Student: What surface does this nanobody cover on its target, L-rhamnose mutarotase from Thermoplasmata?

The target sequence is: MRYAFHLRLKEGSEEEYTRRHKNVWPEMLDLLKRAGIRNYSIFIDGTDVFGYWECDNPSATLSAINNSEINSKWQTFMSDIIITPPAERTGTGMDEVFYLP

The starting nanobody is: QVQLQESGGGLVQPGGSLRLSCAASGFTLEDYYTSWVRQAPGEGREWVSGIGGGDGSTDYADSVKGRFTIARDNVKNTLYLLMDSLKSDDTAVYYCAKGFSSSPKYGFYGAFSWGQGTQVTVSS

In silico complex, binder last:
């Protein structure tokens, strides 16, 4: 299963976003690995952020992340630089339109 | 529609107590990790406490351990924060937060929902 998402950053937060992702908390990294996330890449262009990740069992991955204190802390930590639109527009997923195996 | 509404804030003296409430609608609290987060003037947001979906496991920031208690009423679909032994450093706007999307399509951090917050002021 392949997934992608798009986020916007507050103006002037681009370098800070990059700095935080060069220093991801060890406990957060462990969570992502234990949840079965693979090939997780994040790309930035100005204030636009694009992420890509894979997992084999999306229900198990979501359950692990959704019940995680460390992810709640990480999302709180990141919330000062990510633009949080109304709930229906917060960091939305993207449809896959092409795949070459 | 997902909505979160905080209440119960106010002005208290140091050592006082408050109970914050977060009424949730449009989703079942018990299905999600939910938390209290606070923001003092001129500062970033600070995670305060969380409660796990399903099993109800709880945890607290070191700054509030032993003083604050998170609780969830699944019948009323309401999240609580019981605050005792309040200090001036606890002065902040308190928000309840719904964790992540129920769908991997939306990622893990892009589905955070916040209420409007409730002000807690601790001053002599």
């Amino acid at each position: 299963m392949r997934y992608a998402f798009h986020l916007r950053l507050k103006e002037g937060s681009e370098e800070e976003y990059t700095r935080r992702h060069k220093n991801v908390w060890p406990e957060m990294l462990d969570l992502l690995k234990r949840a079965g996330i693979r090939n997780y890449s994040i790309f930035i262009d100005g204030t636009d952020v694009f992420g890509y990740w894979e997992c084999d069992n999306p229900s198990a991955t979501l359950s692990a992340i959704n019940n995680s204190e460390i992810n709640s802390k990480w999302q709180t930590f990141m919330s000062d630089i990510i633009i949080t639109p109304p709930a229906e527009r917060t960091g939305t997923g993207m449809d896959e339109v092409f795949y070459l195996p | 529609q997902v909505q979160l509404q905080e209440s119960g804030g106010g002005l208290v003296q140091p050592g006082g107590s408050l109970r914050l409430s977060c009424a949730a609608s449009g989703f079942t609290l018990e299905d999600y990790y939910t938390s209290w987060v606070r923001q003092a003037p001129g500062e970033g947001r600070e995670w305060v406490s969380g409660i796990g979906g399903g099993d109800g496991s709880t945890d607290y920031a070191d700054s509030v351990k032993g003083r604050f208690t998170i609780a969830r009423d699944n019948v009323k679909n309401t999240l609580y924060l019981l605050m005792d032994s309040l200090k001036s450093d606890d002065t902040a706007v308190y928000y309840c937060a719904k964790g992540f999307s129920s769908s991997p399509k939306y990622g893990f951090y892009g589905a955070f929902s916040w209420g409007q917050g409730t002000q807690v002021t601790v001053s002599s």

Tutor: It covers a mostly helical stretch from about Leu62 to Ser79, plus nearby strand residues such as Tyr3, Leu7 and Trp53. Numbering runs sequentially along each chain, without an antibody scheme. All structures and binding effects here are computed predictions, and experiments might show otherwise. Each mutant is compared with the template, meaning the best design so far.

Student: What does F108V do in the binder's CDR3?

Tutor: It is predicted to leave binding about the same, so the template stays. Phe108 rests against the target's Ile37, Trp53 and Ile65. Valine keeps the latter two and trades Ile37 for Tyr40, suggesting that this hydrophobic patch accepts a smaller side chain.

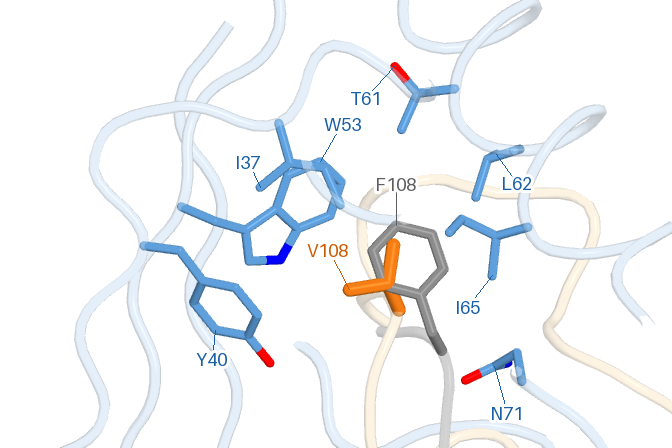
F108V near target Ile37, Tyr40, Trp53 and Ile65, with the old side chain gray, the new one orange and target residues blue. Only one of the repeated predictions is pictured each time, with dashes for its possible hydrogen bonds; the text goes by what most predictions agree on, which may be fewer bonds.

Student: And Y106W, in the same loop?

Tutor: That change is predicted to weaken binding and is dropped. Tyr106 only grazes the target's Gly91, Thr92 and Gly93. Tryptophan is bulkier, but the mutant cannot be placed reliably, so the cause is unclear.

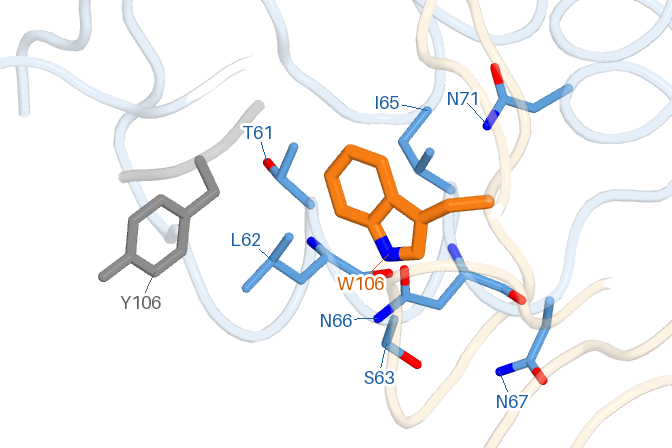
Y106W laid onto the template's pose, with target Leu62, Ile65 and Asn66.

Student: How about L29I/Y109I/G110Y, spanning CDR1 and CDR3?

Tutor: Binding is predicted to weaken, so the template stands. Binder Leu29 has no steady contact, Tyr109 lies against target Phe5, Leu7 and Gln75, and Gly110 brushes target Leu7 and Thr90. Removing one ring and adding another next door might disturb that fit, though the new pose is uncertain.

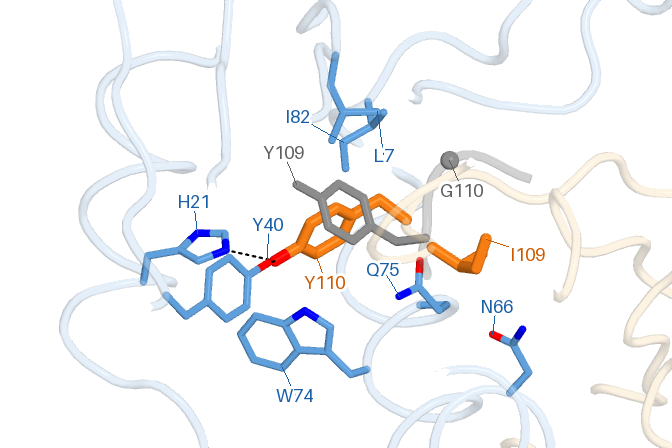
Y109I/G110Y with target Leu7, Trp74, Gln75 and Ile82.

Student: What happens with F100I/P104M in CDR3?

Tutor: The pair is predicted to weaken binding and is set aside. In the template, Phe100 meets target Asn66, while Pro104 nestles against target Tyr3, Pro58 and Leu62. Both replacements stay hydrophobic but differ in shape. Without a dependable pose, neither can be singled out.

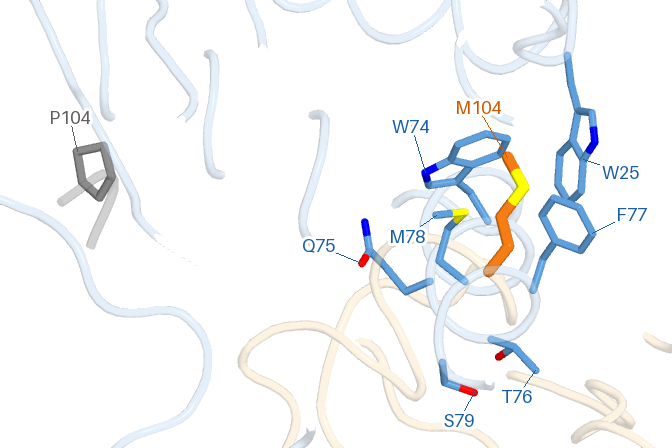
P104M laid onto the template's pose, with target Gln75, Thr76 and Ser79.

Student: And F100S/G110H, also in CDR3?

Tutor: These are predicted to weaken binding too, and neither is kept. Serine removes the ring beside target Asn66, and histidine adds bulk where glycine skims target Leu7 and Thr90. Either could matter, but the new contacts are unresolved.

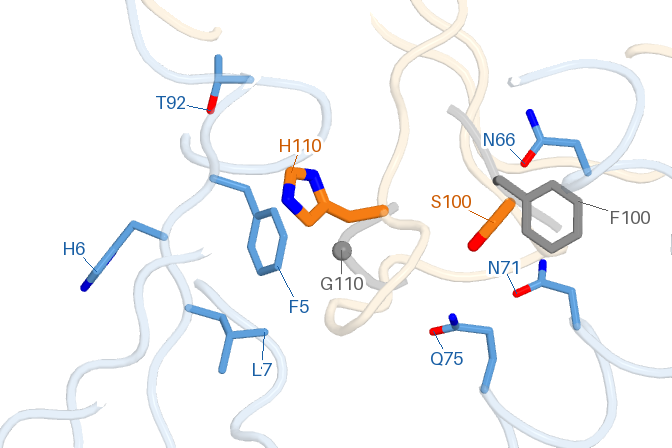
F100S/G110H with target Leu7, Asn66, Gln75 and Thr92.

Student: What about Y33R/S102W/F112L, across CDR1 and CDR3?

Tutor: The prediction is weaker binding, so the template is unchanged. Binder Tyr33 lies along target Asn67, Ser68, Glu69 and Ser72, with a backbone hydrogen bond to Asn66. Ser102 just reaches target Leu62, and Phe112 leans on target Gln75. Losing two aromatic faces may be costly, although this mutant has no trustworthy pose to check.

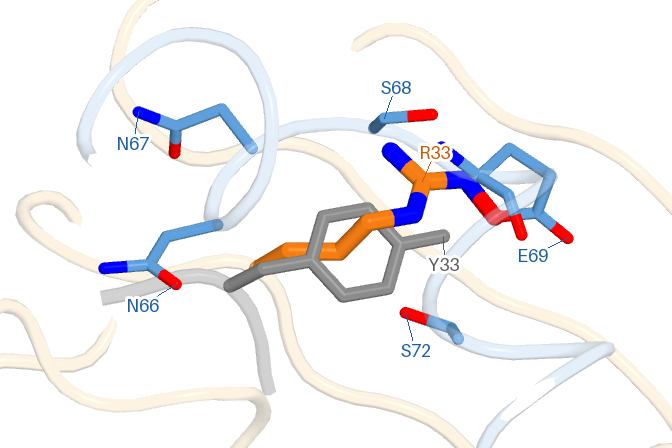
Y33R with the target stretch from Asn66 to Glu69, and Ser72.

Student: How does Y33H/P104V fare, in the same two loops?

Tutor: It is predicted to strengthen binding and becomes the template. His33 keeps the backbone bond to target Asn66 and adds one to Asn67, while losing Ser72. Val104 retains proline's partners and also reaches target Trp53, plausibly a good hydrophobic fit. Elsewhere, binder Asp59 gains a salt bridge to target Lys73, and binder Tyr109 meets target Met78. The credit cannot be divided between the changes.

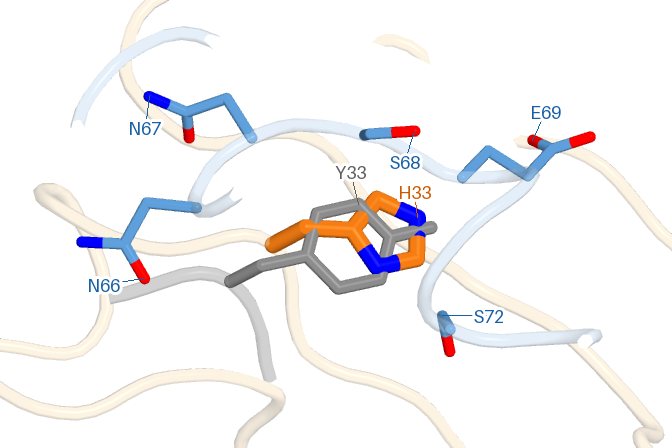
Y33H with target Asn66, Asn67, Ser68, Glu69 and Ser72.

Student: What follows from Y106R/F108N/S113M in CDR3?

Tutor: Binding is predicted to weaken greatly, and the mutant is discarded. In this template, Tyr106 touches target Thr90 and makes a backbone hydrogen bond to Thr92. Phe108 sits against target Ile37, Trp53 and Ile65, and Ser113 has no steady partner. A polar amide may suit that greasy patch poorly, but the changes come together and the pose is unreliable.

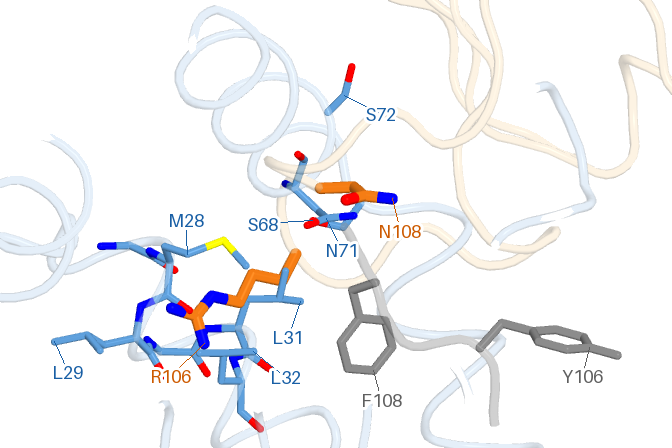
Y106R/F108N laid onto the template's pose, with target Met28, Leu32 and Asn71.

Student: And H33Y/G52R/S103D, with a change in each CDR?

Tutor: This mutant is predicted to strengthen binding and takes over as the template, still carrying Val104. Where Gly52 has no steady contact, Arg52 lies against target Asn67 and hydrogen-bonds to its backbone. Tyr33 regains target Ser72 but gives up histidine's backbone bonds, and Asp103, like serine, only grazes target Leu62.

The Lys73 salt bridge and Met78 contact disappear, as does a hydrogen bond from binder Ser35 to target Ser72. Arginine's long reach may outweigh those losses, though no mutant isolates it.

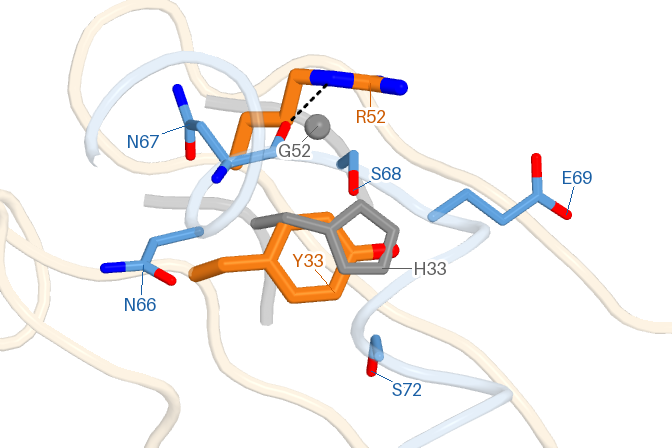
H33Y/G52R with target Asn66, Asn67, Glu69 and Ser72.

Student: What does V104L/F108V do in CDR3?

Tutor: It is predicted to weaken binding, so the template holds. Leu104 keeps target Pro58 and Leu62 but loses Tyr3. Phe108 here touches target Leu32, Tyr40, Trp53, Leu62 and Ile65, whereas Val108 keeps only Ile65 and adds a backbone hydrogen bond to Gln75. Since F108V alone is neutral in the starting design, leucine is a suspect, although the background differs.

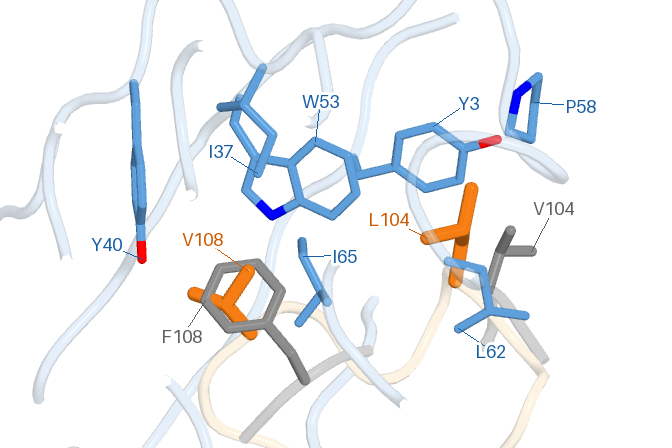
V104L/F108V with target Tyr3, Trp53, Pro58, Leu62 and Ile65.

Student: How about F112Y, near the end of CDR3?

Tutor: Predicted binding hardly moves, and phenylalanine stays. Tyrosine preserves the contact with target Gln75 and adds Ser72, while binder Gly53 loses its backbone hydrogen bond to target Asn67. The gain and loss may cancel.

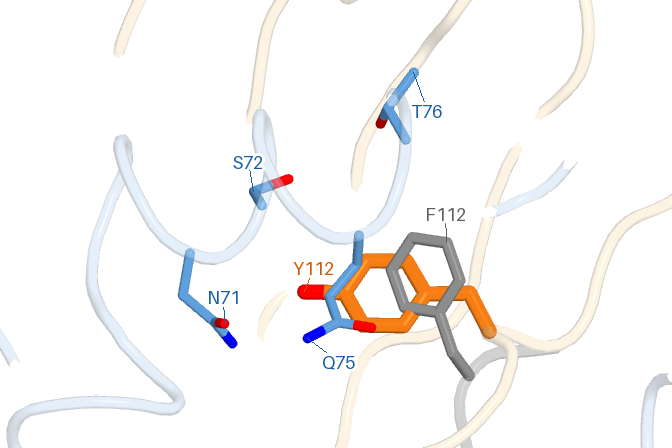
F112Y with target Asn71, Ser72, Gln75 and Thr76.

Student: And Y106K/F108L, in the middle of that loop?

Tutor: Binding is predicted to stay about level, so neither is adopted. Tyr106's contact with target Gly91 gives way to a lysine that brushes target Tyr3. Leu108 merely skims target Leu62, giving up phenylalanine's broad packing. The contacts don't explain why this costs so little.

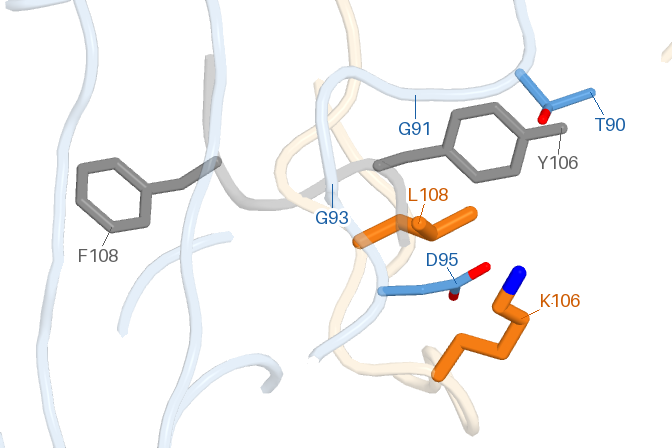
Y106K/F108L with the old binder laid onto the new pose, near target Thr90, Gly91 and Asp95.

Student: What about D59A/G110A, in CDR2 and CDR3?

Tutor: No real shift in binding is predicted, and the template remains. Ala59 still touches target Glu69, without aspartate's like charge, while Ala110 loses glycine's faint contact with target Thr92. Binder Tyr32 gains contact with target Asn66, and Tyr33 gains backbone bonds to Asn66 and Asn67. However, binder Trp47 and Arg52 lose their packing against target Glu69 and Asn67 respectively, perhaps making an even trade.

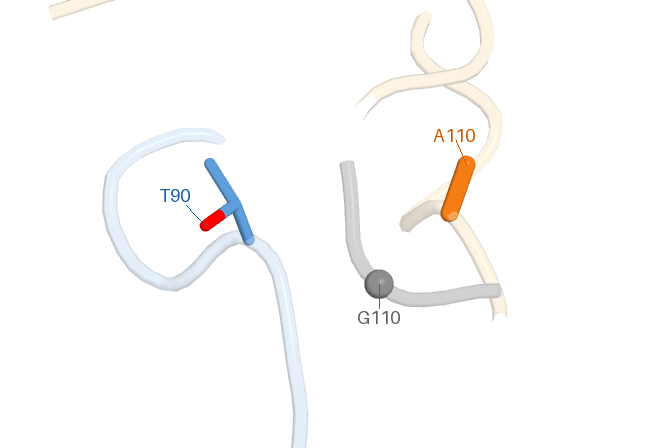
G110A with the old binder laid onto the new pose, near target Thr90.

Student: How does V104L/Y106N fare in CDR3?

Tutor: The pair is predicted to weaken binding and is left behind. Leu104 keeps valine's partners, and Asn106 goes beyond tyrosine's contact with target Gly91 to hydrogen-bond with Thr90, Gly91 and Thr92. Binder Tyr109 also gains target Trp74. These contacts don't account for the loss, though polar groups generally pay a price for leaving water.

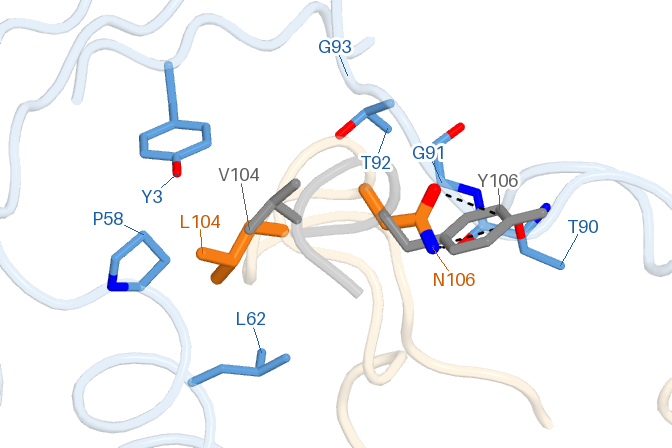
V104L/Y106N with target Tyr3, Pro58, Leu62 and Thr90 through Gly93.

Student: And S102D/Y106N/G107K, in the same loop?

Tutor: Weaker binding is predicted, so none is carried forward. Position 102 shifts from target Ser63 to Leu62, and Asn106 loses tyrosine's hold on target Gly91. Lys107 forms a salt bridge with target Asp95, where glycine only brushes Leu62 and Asn66. Losing glycine's flexibility might reshape the loop at a cost the bridge cannot repay.

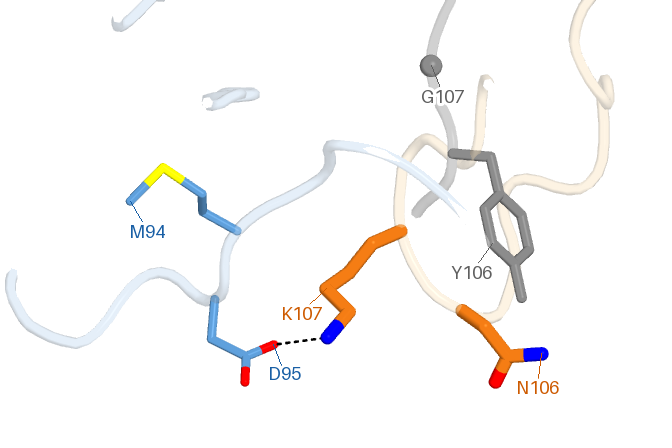
Y106N/G107K with the old binder laid onto the new pose, near target Met94 and Asp95.

Student: What does F108T do on its own?

Tutor: It is predicted to leave binding much as it is, and Phe108 stays. Threonine only grazes target Trp53, Leu62 and Gln75, while binder Phe112 picks up target Ser72. Phenylalanine's extensive packing therefore seems less essential than it looks.

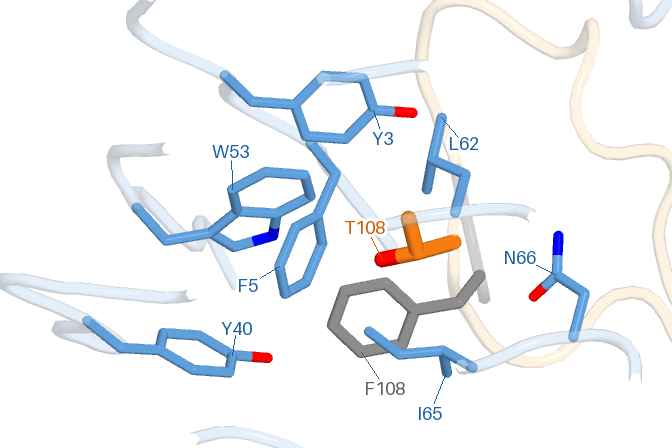
F108T with target Tyr40, Trp53, Leu62 and Ile65.

Student: And G53A, in CDR2?

Tutor: This change is predicted to strengthen binding, giving a new template. Alanine makes the same backbone hydrogen bond to target Asn67 as glycine, so the contacts offer no explanation. Its methyl group restricts the backbone and may steady the loop in a suitable shape.

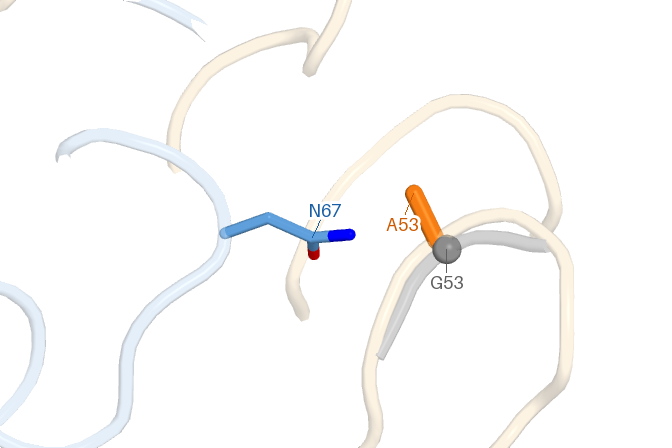
G53A beside target Asn67.

Student: Which design comes out best overall?

Tutor: That template, which differs from the start by G52R/G53A/S103D/P104V. It is predicted to bind far more strongly than the start, with moderate confidence in the modelled interface.

Its sequence is: QVQLQESGGGLVQPGGSLRLSCAASGFTLEDYYTSWVRQAPGEGREWVSGIRAGDGSTDYADSVKGRFTIARDNVKNTLYLLMDSLKSDDTAVYYCAKGFSSDVKYGFYGAFSWGQGTQVTVSS

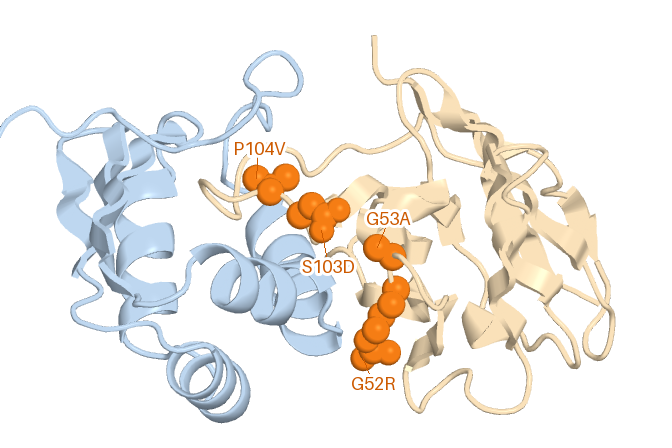
The whole final complex, with the target pale blue, the binder pale orange and the side chains of G52R/G53A/S103D/P104V as orange spheres.

Student: So what does this target want from a binder?

Tutor: The predictions favor a close grip around the target's Asn66 and Asn67. The binder supplies aromatic rings at Tyr33 and Phe100, a long hydrogen-bond donor at Arg52 and a small residue at Ala53, the only gain shown in isolation. Framework Val37, Arg45, Trp47 and Trp114, never varied, cover the target from Glu69 to Ser79, while the rings of binder Tyr109 and Phe112 meet target Gln75.

At binder position 104, the predictions favor compact valine, although its packing is no longer evident in the final model. Position 108 faces a hydrophobic patch yet tolerates valine or threonine as single changes.

They argue against tryptophan at 106 and, less certainly because the changes come in groups, against longer side chains at 104, bulk at 110 and losing the rings at 100 or 109. Added hydrogen bonds or salt bridges to the target's Thr90 to Asp95 stretch are no guarantee of stronger predicted binding.